# Which mutations improve a nanobody against EngB?

The target is the putative GTP-binding protein EngB from Methanothrix.

Target sequence: MSKEVVLIGRSNVGKSTLFWELTGKKVPIGKRPGITQYPFKTKVGNVFYVDMPGYGFMFRTTKADQEKTKDLIVHYFEEHAREILLAVQVIDAASFLDIADRWEGRGEVPMEIELWEFLDDLGLDSVLAANKMDRIAKQDRDGALDLICERLGMLPPWTQWQDRVAPISAKRGQIEPLRAVISRKVAVA

Starting nanobody, with residues in both chains numbered sequentially as shown: QVQLVESGGGLVQPGGSLRLSCAASGFTVSTYSFAWFRQAPGKEREGVSWLLKSRGITTYVDSVKDRFTISRHNANNTVYLQMNMLKPEDTAIYYCAARSRGLGLSSSNSYDYWGQGTQVTVSS

Structure prediction before any mutation:
Amino acid sequence: MSKEVVLIGRSNVGKSTLFWELTGKKVPIGKRPGITQYPFKTKVGNVFYVDMPGYGFMFRTTKADQEKTKDLIVHYFEEHAREILLAVQVIDAASFLDIADRWEGRGEVPMEIELWEFLDDLGLDSVLAANKMDRIAKQDRDGALDLICERLGMLPPWTQWQDRVAPISAKRGQIEPLRAVISRKVAVA
Amino acid sequence: QVQLVESGGGLVQPGGSLRLSCAASGFTVSTYSFAWFRQAPGKEREGVSWLLKSRGITTYVDSVKDRFTISRHNANNTVYLQMNMLKPEDTAIYYCAARSRGLGLSSSNSYDYWGQGTQVTVSS
């Protein structure tokens, strides 16, 4: 039975860099900059790693394009729920709170909150890859992670959620917390 | 036959409080995400508050944050919107809406079930 580790997130959160760190493969670029039309899979060991299209607003995308991407994401997760060993939601930890506040300022549910709820509603095991931790001063990191957790329905302190929250810096190759979560899920599969 | 019925609207002075109720029948409130939308005369319908199904996450538009509270009471199968420190700008018809799953919670077009609305009027 094929098991999948699926990466999902907004464009520009470092998801493609993380995919390369995990797999050694670069995600193919579609004809339009910043738009990945289909999931990209590669096998590492006994597990398929899947890079989903970026969810959310993209420069020069239409509303129809955004709805098509949303439908593709929903369809994939619903059809593959039995094969998905772990959903990895990638966020930019340095900008998450500001982006969420801007969405609420526009009267909208913040995208990352909605996606996190969607994965949980499907009964999927999921982990938050809080990327770009290097952009946050060391003394501020616990506080930032606590606030992110609170916005996602995880009661602080964030450290009680080390099976659900992985602070990383993909561009610096510092992804050990995420590798640990993945390794534990693969070991029991 | 799923049905949502709002109640609790009325006329209130600025600074006052109201509690809106959204009574559900035909399904259990814990199995749906809920939203309150409102529509003022001559304006588009806008989202006010959301209660997400799985973890019970609540979100609010900035204009009502810290004044309004959405909640769920499973025993009577009802969702509430507690509205405090009401302002004339809160005057609108308030609608309860429910959705079982998917993305697009901000869009009114994404909701499967709607109540008929209840009027809230805030004036001196």

Structures and binding effects here are all computed, the effects from how a structure prediction model scores each interface; none is measured.

## 1. Leucine 52 to isoleucine, leucine 103 to asparagine

The starting nanobody is the current lead. Its Leu52, in CDR2, packs against the target's Glu117, and its Leu103, in CDR3, sits among the target's Tyr55, Val74, Glu114 and Phe118. What happens when both change?

The variant is a far poorer predicted binder, and the lead stays. The model no longer places either residue with confidence, so there are no new contacts to read. A likely factor is polar asparagine replacing a greasy side chain in a largely hydrophobic spot, though the mutations are not separated.

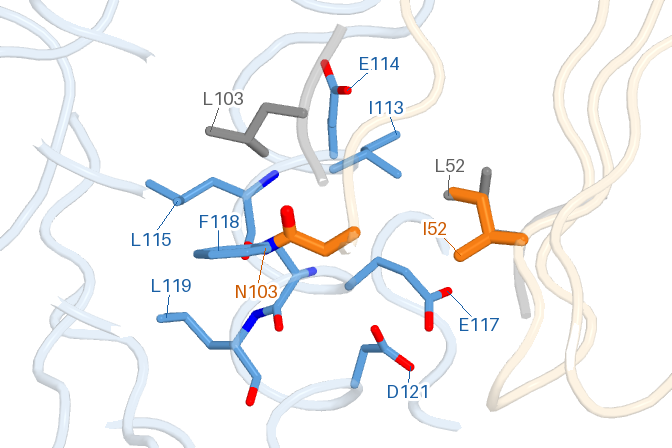
Leucine 52 to isoleucine and leucine 103 to asparagine, laid onto the earlier design's pose, near target residues Glu114, Glu117 and Phe118 (old side chains gray, new ones orange, target blue). The close-ups each come from a single predicted structure, whose polar contacts are dashed; a bond that most other predictions lack is treated as absent in the text.

## 2. Leucine 52 to isoleucine, isoleucine 57 to threonine

Leu52 again becomes isoleucine, now alongside a mutation at Ile57. That CDR2 residue packs on the target's Ile113, Leu152 and Gly153. Can threonine take its place?

Predicted affinity decreases sharply, and the current lead is kept. Neither new residue is confidently placed. Threonine is more polar than isoleucine, which probably suits Ile113 and Leu152 less well, but the partner mutation may share the blame.

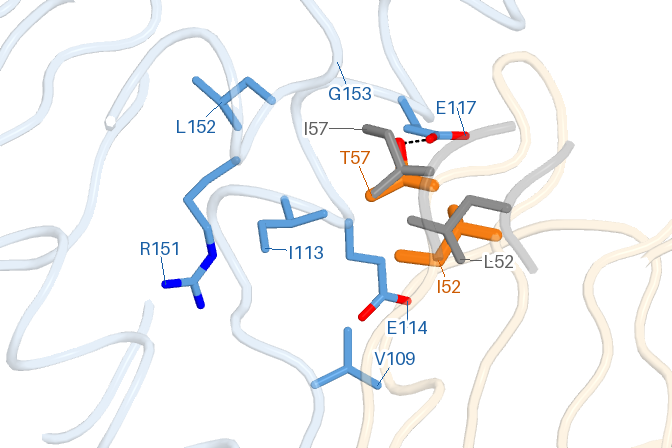
Leucine 52 to isoleucine and isoleucine 57 to threonine, near target residues Ile113, Glu117, Leu152 and Gly153.

## 3. Leucine 103 to tryptophan, leucine 105 to lysine

Both mutations fall in CDR3. Leu103 fills the site by Tyr55, Val74, Glu114 and Phe118 of the target, while Leu105 packs on Glu114 and hydrogen-bonds to it through its backbone. Would a larger aromatic at 103 and a positive charge at 105 help?

This variant underperforms the lead in silico by a wide margin and is dropped. The model gives no trustworthy position for either side chain. Tryptophan may simply be too big for the space leucine occupies; lysine's charge, opposite to that of Glu114, does not rescue the pair.

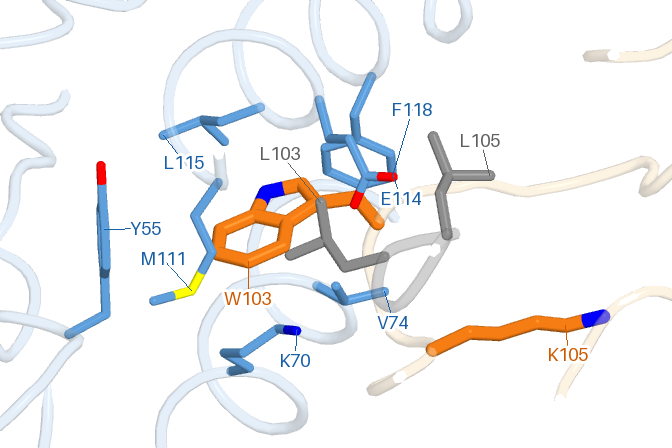
Leucine 103 to tryptophan and leucine 105 to lysine, near target residues Tyr55, Val74, Glu114 and Phe118.

## 4. Serine 54 to asparagine, leucine 105 to phenylalanine

Ser54, in CDR2, hydrogen-bonds to the target's Glu117 through its backbone and to Glu117 and Asp120 through its side chain. Leu105 has the Glu114 contacts just described. What do a longer polar side chain and an aromatic one do here?

The variant is superior by the score and becomes the current lead. Asn54 keeps the backbone bond, and its side chain now bonds to Glu117 and Asp121. Phe105 packs on Val109, Glu114 and Glu117, keeping its own backbone bond to Glu114. Elsewhere, the binder's Lys65 gains a salt bridge with Asp101. The broader reach of phenylalanine plausibly contributes, but the two mutations cannot be ranked.

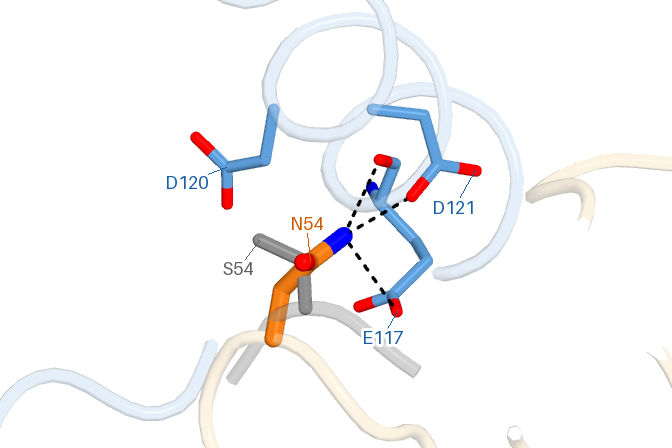
Serine 54 to asparagine, near target residues Glu117, Asp120 and Asp121.

## 5. Asparagine 54 to methionine, isoleucine 57 to valine

Asn54 now makes several hydrogen bonds to the target's acidic residues, and Ile57 still packs on Ile113, Leu152 and Gly153. Can the lead afford methionine and a slightly smaller valine?

It can: the variant is predicted to strengthen binding and is carried forward. Met54 loses the side-chain hydrogen bonds but keeps the backbone one to Glu117, and packs on Glu117, Asp120 and Asp121. Val57 touches mainly Leu152. By contact count this looks like a loss, so the contacts do not explain the gain.

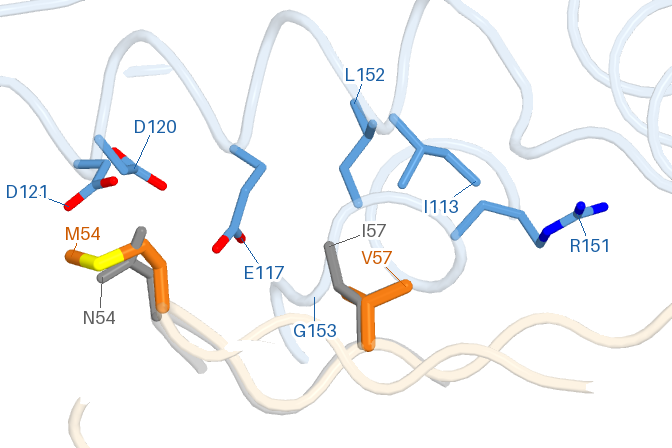
Asparagine 54 to methionine and isoleucine 57 to valine, near target residues Glu117, Asp120, Asp121 and Leu152.

## 6. Threonine 59 to alanine, serine 100 to arginine

Thr59, in CDR2, lies lightly against the target's Glu104, Val109, Pro110 and Ile113. Ser100, in CDR3, just grazes Asp121. Does trimming the first and charging the second pay off?

By the score, this variant is much inferior, so the lead is unchanged. Ala59 reaches only Glu104, and Arg100 makes no more of Asp121 than serine does, despite the opposite charge. The binder's Lys65 also loses its salt bridge with Glu104. The smaller alanine may cost some contact, but these changes hardly account for so large a drop.

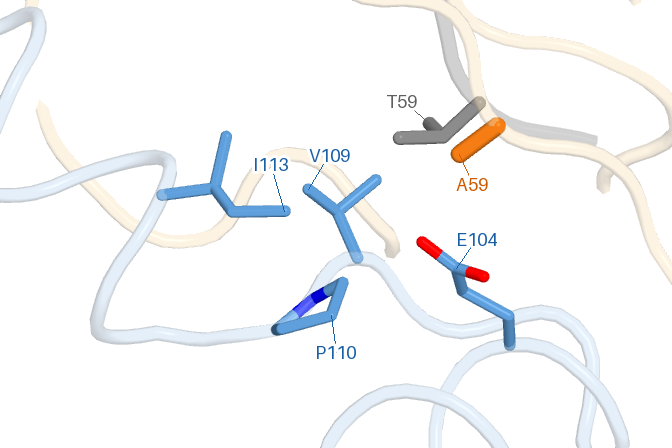
Threonine 59 to alanine, near target residues Glu104, Val109, Pro110 and Ile113.

## 7. Methionine 54 to threonine, leucine 103 to phenylalanine

Met54 packs on three acidic target residues, Glu117, Asp120 and Asp121; Leu103 keeps its place by Val74 and Phe118. Are a short polar residue and a ring acceptable there?

Binding is predicted to weaken greatly, and the lead stands. Neither residue settles into a confident position. Threonine is shorter than methionine and phenylalanine bulkier than leucine, so either could be at fault.

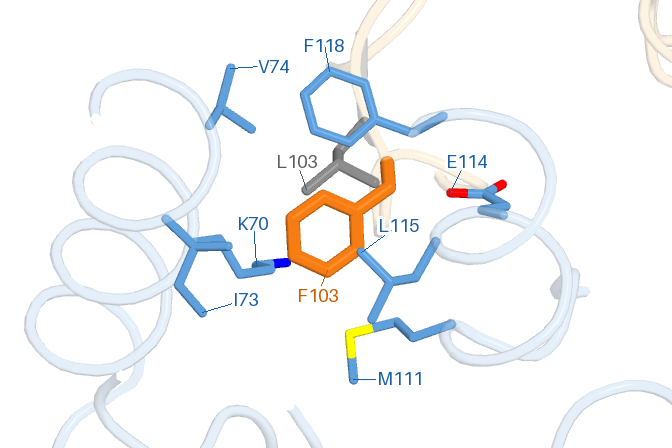
Leucine 103 to phenylalanine, near target residues Val74, Glu114 and Phe118.

## 8. Serine 100 to glutamate, leucine 103 to phenylalanine

Phenylalanine returns at 103, this time with glutamate at 100, where serine only brushes the target's Asp121. Does the different partner change the result?

No: the variant is again a far poorer predicted binder than the current lead, which remains. The pose is uncertain at both positions. Phenylalanine's extra bulk is a common suspect, although glutamate also puts a negative charge near Asp121.

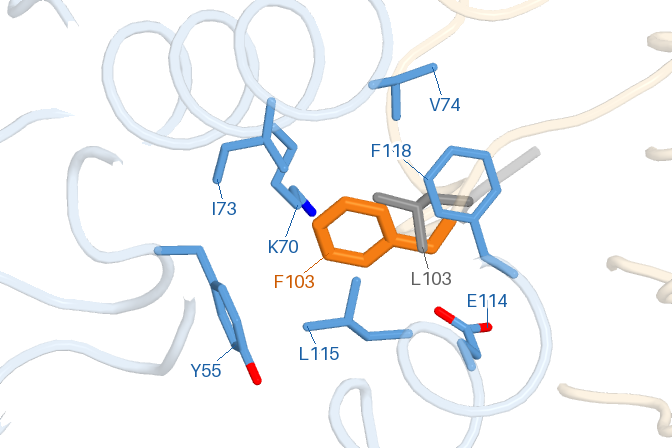
Leucine 103 to phenylalanine, near target residues Tyr55, Val74, Glu114 and Phe118.

## 9. Glycine 102 to proline, leucine 103 to isoleucine

Gly102, in CDR3, lies lightly against the target's Phe118 and Asp121, next to the well-packed Leu103. Will the loop accept proline beside isoleucine?

Predicted affinity falls steeply, and the lead is retained. No reliable contacts remain at either site. Proline is much more rigid than glycine, which may upset the loop; isoleucine matches leucine in size and polarity, so its part is unclear.

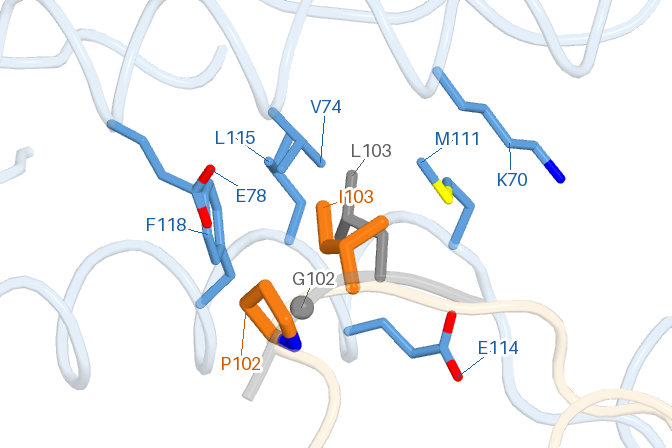
Glycine 102 to proline and leucine 103 to isoleucine, near target residues Val74, Glu114 and Phe118.

## 10. Glycine 104 to tyrosine, phenylalanine 105 to histidine

Gly104 offers a backbone hydrogen bond to the target's Glu114. Phe105 does the same and also packs on Val109, Glu114 and Glu117. What if both are replaced by other ring-bearing residues?

The variant is heavily outperformed in silico by the current lead, which is kept. Neither replacement is placed with confidence. Tyrosine is far bulkier than glycine, and histidine more polar than phenylalanine; either could matter.

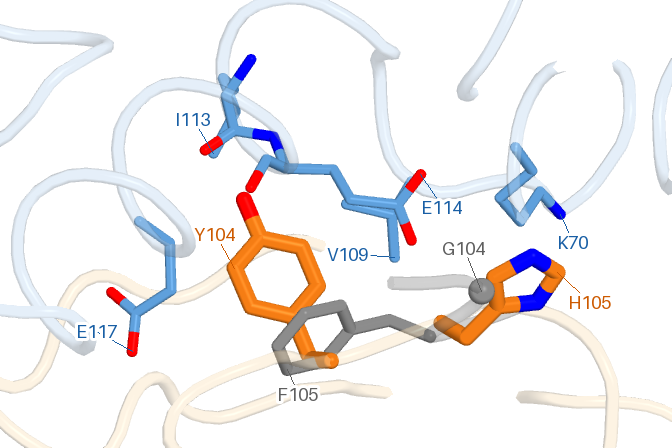
Glycine 104 to tyrosine and phenylalanine 105 to histidine, laid onto the earlier design's pose, near target residues Val109, Glu114 and Glu117.

## 11. Threonine 59 to leucine, glycine 104 to threonine

Thr59 has only light contacts with Glu104, Val109, Pro110 and Ile113 of the target, while Gly104 bonds to Glu114 through its backbone. Is more grease at 59 worth a side chain at 104?

The variant is inferior by the score, plainly though not drastically, and is not carried forward. Leu59 does pack on Glu104, Val109 and Pro110. Thr104, however, loses the bond to Glu114, and contacts at the binder's Leu52, Leu103 and Phe105 thin out. The likely reading is that the gain at 59 does not cover losses elsewhere.

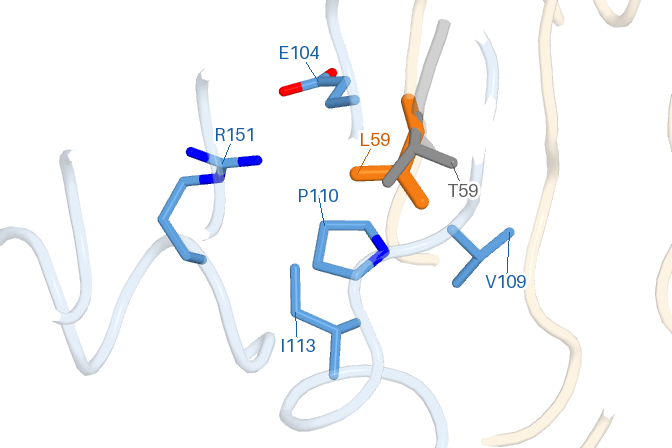
Threonine 59 to leucine, near target residues Glu104, Val109, Pro110 and Ile113.

## 12. Arginine 55 to leucine, glycine 102 to arginine

Arg55, in CDR2, forms a salt bridge with the target's Asp120 and packs on Gly153, though it sits near the like-charged Arg164. Gly102 lightly touches Phe118 and Asp121. Can the positive charge move from 55 to 102?

The model predicts much weaker binding, and the lead holds. Both residues lose any dependable placement. Leucine cannot form the salt bridge with Asp120, a probable cost, but arginine at 102 could be just as harmful.

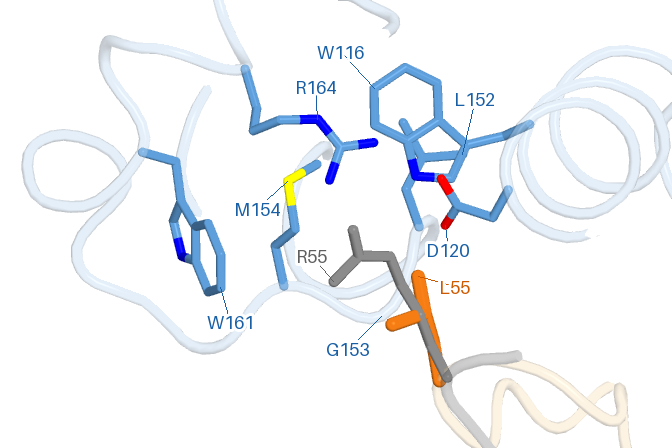
Arginine 55 to leucine, near target residues Asp120, Gly153 and Arg164.

## 13. Serine 100 to glutamate, serine 106 to asparagine

Ser100 scarcely meets the target's Asp121. Ser106, at the far end of the CDR3 contacts, packs on Glu108, and its side chain hydrogen-bonds to the backbone of Val109. What do glutamate and asparagine bring?

This is a better predicted binder, and it becomes the current lead. Asn106 keeps the bond to Val109 and now packs on that residue as well as Glu108, as its larger size would allow. Glu100 still scarcely meets Asp121. Elsewhere, the binder's Arg101 gains a salt bridge with Glu78, and Gly102 a backbone bond with Phe118. Which mutation drives the gain is not resolved.

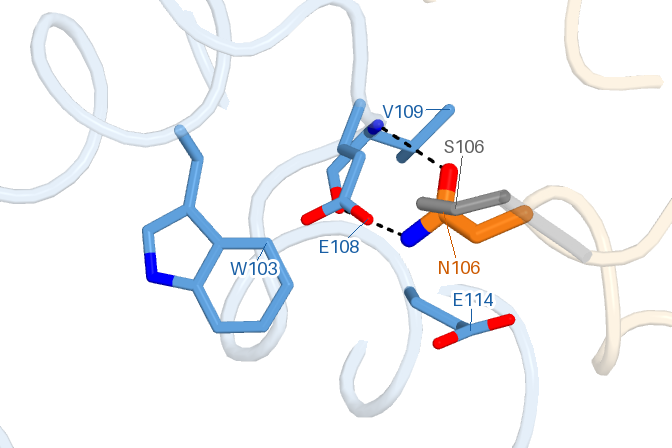
Serine 106 to asparagine, near target residues Glu108 and Val109.

## 14. Methionine 54 to asparagine, glycine 102 to alanine

Met54 packs on Glu117, Asp120 and Asp121, and Gly102 now makes backbone hydrogen bonds with the target's Phe118 and Asp121. Does restoring asparagine at 54, with one small addition at 102, do any harm?

A great deal, by prediction: affinity decreases strongly and the lead stays put. Neither position is confidently modelled. Asparagine 54 belonged to an earlier lead, so alanine's added side chain is a reasonable suspect, but no variant tests it alone.

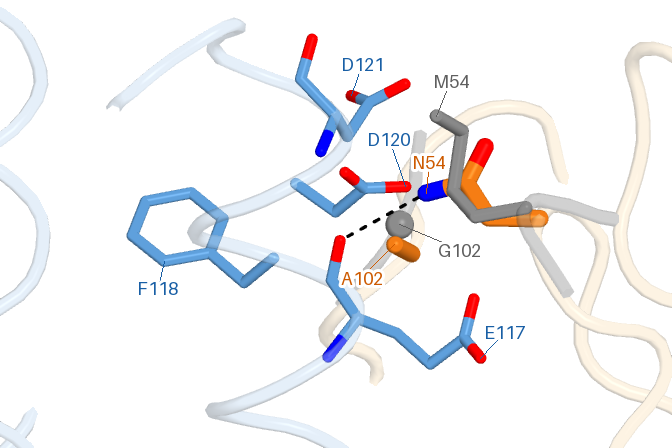
Methionine 54 to asparagine and glycine 102 to alanine, near target residues Glu117, Phe118, Asp120 and Asp121.

## 15. Valine 57 to tyrosine, phenylalanine 105 to leucine

Val57 packs on the target's Leu152, and Phe105 on Val109, Glu114 and Glu117. Could a large aromatic at 57 make up for returning 105 to leucine?

The variant is predicted to bind far less well, so the lead is unchanged. Tyr57 hydrogen-bonds to Glu104 and packs on Ile113, but the contact with Leu152 is gone. Leu105 keeps its backbone bond yet packs on Glu114 alone. The smaller leucine likely gives up useful contact, and tyrosine's bulk may also disturb its surroundings.

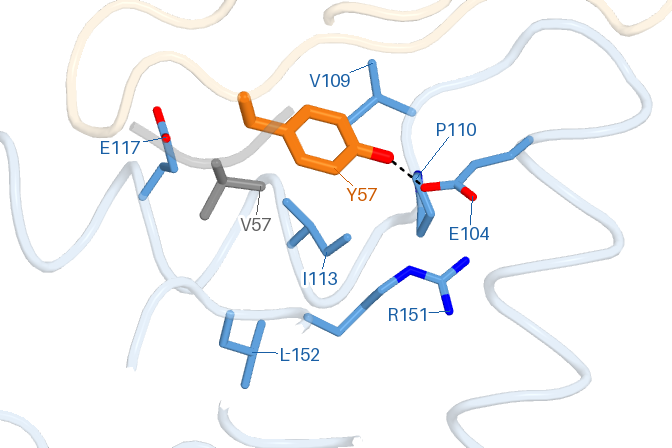
Valine 57 to tyrosine, near target residues Glu104, Ile113 and Leu152.

## 16. Leucine 103 to isoleucine, phenylalanine 105 to serine

Leu103 packs on Val74, Glu114 and Phe118 of the target, and Phe105 covers Val109, Glu114 and Glu117. What remains if one changes shape and the other shrinks to a small polar residue?

Very little that the model trusts: the variant is greatly inferior by the score, and the current lead is kept. Both positions lose their confident contacts. Serine lacks phenylalanine's size and greasiness, a probable reason, with isoleucine's share unknown.

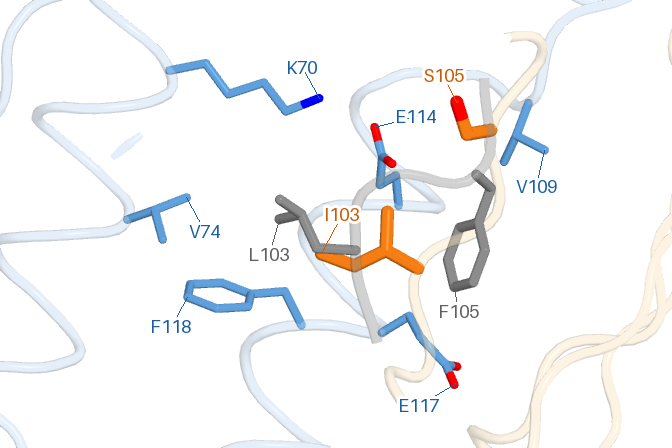
Leucine 103 to isoleucine and phenylalanine 105 to serine, laid onto the earlier design's pose, near target residues Val74, Val109, Glu114 and Phe118.

## What does this target want from a binder?

The best design overall is the lead from the thirteenth variant, a far better predicted binder than the start. It carries methionine 54, valine 57, glutamate 100, phenylalanine 105 and asparagine 106.

Final nanobody: QVQLVESGGGLVQPGGSLRLSCAASGFTVSTYSFAWFRQAPGKEREGVSWLLKMRGVTTYVDSVKDRFTISRHNANNTVYLQMNMLKPEDTAIYYCAARERGLGFNSSNSYDYWGQGTQVTVSS

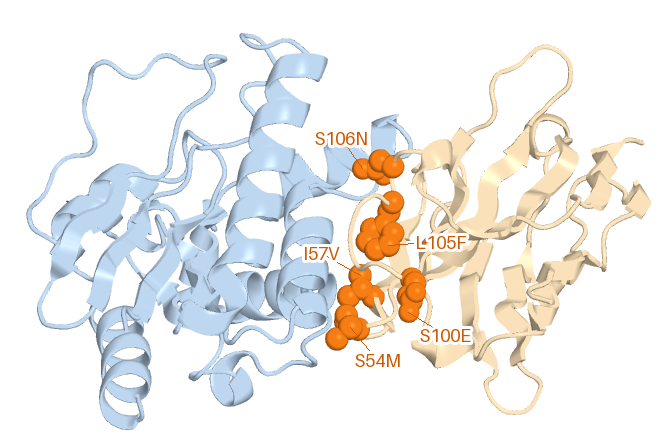
The whole final complex, with the target in pale blue, the binder in pale orange and the side chains that differ from the start as orange spheres.

In CDR3, the predictions favor leucine at 103, against the target's Val74, Glu114 and Phe118: asparagine, tryptophan, phenylalanine and isoleucine all accompany large losses, though never alone. Position 105 favors phenylalanine over the lysine, histidine, leucine and serine variants, again with partners present. Glycine looks safest at 102 and 104, where every replacement tried coincides with a loss. Asparagine suits 106, packing on Glu108 and Val109.

In CDR2, position 54 accepts asparagine and then methionine beside Glu117, Asp120 and Asp121, so hydrogen-bonding side chains are not essential there. Position 57 favors a compact, greasy residue near Leu152, rather than threonine or tyrosine. Keeping leucine at 52 and arginine at 55, which pairs with Asp120, is prudent, but their replacements are never tested alone.

The target's surface here is rich in acids, so the positive charges of the binder's Lys53, Arg55, Lys65 and Arg101 are well matched to it. Yet added charge is no shortcut: variants with lysine at 105, or arginine at 100 or 102, all fare much worse. What the predictions favor is to keep the fitted leucine, the glycines and the existing salt bridges, and to avoid bulk or polarity where a greasy side chain already fits.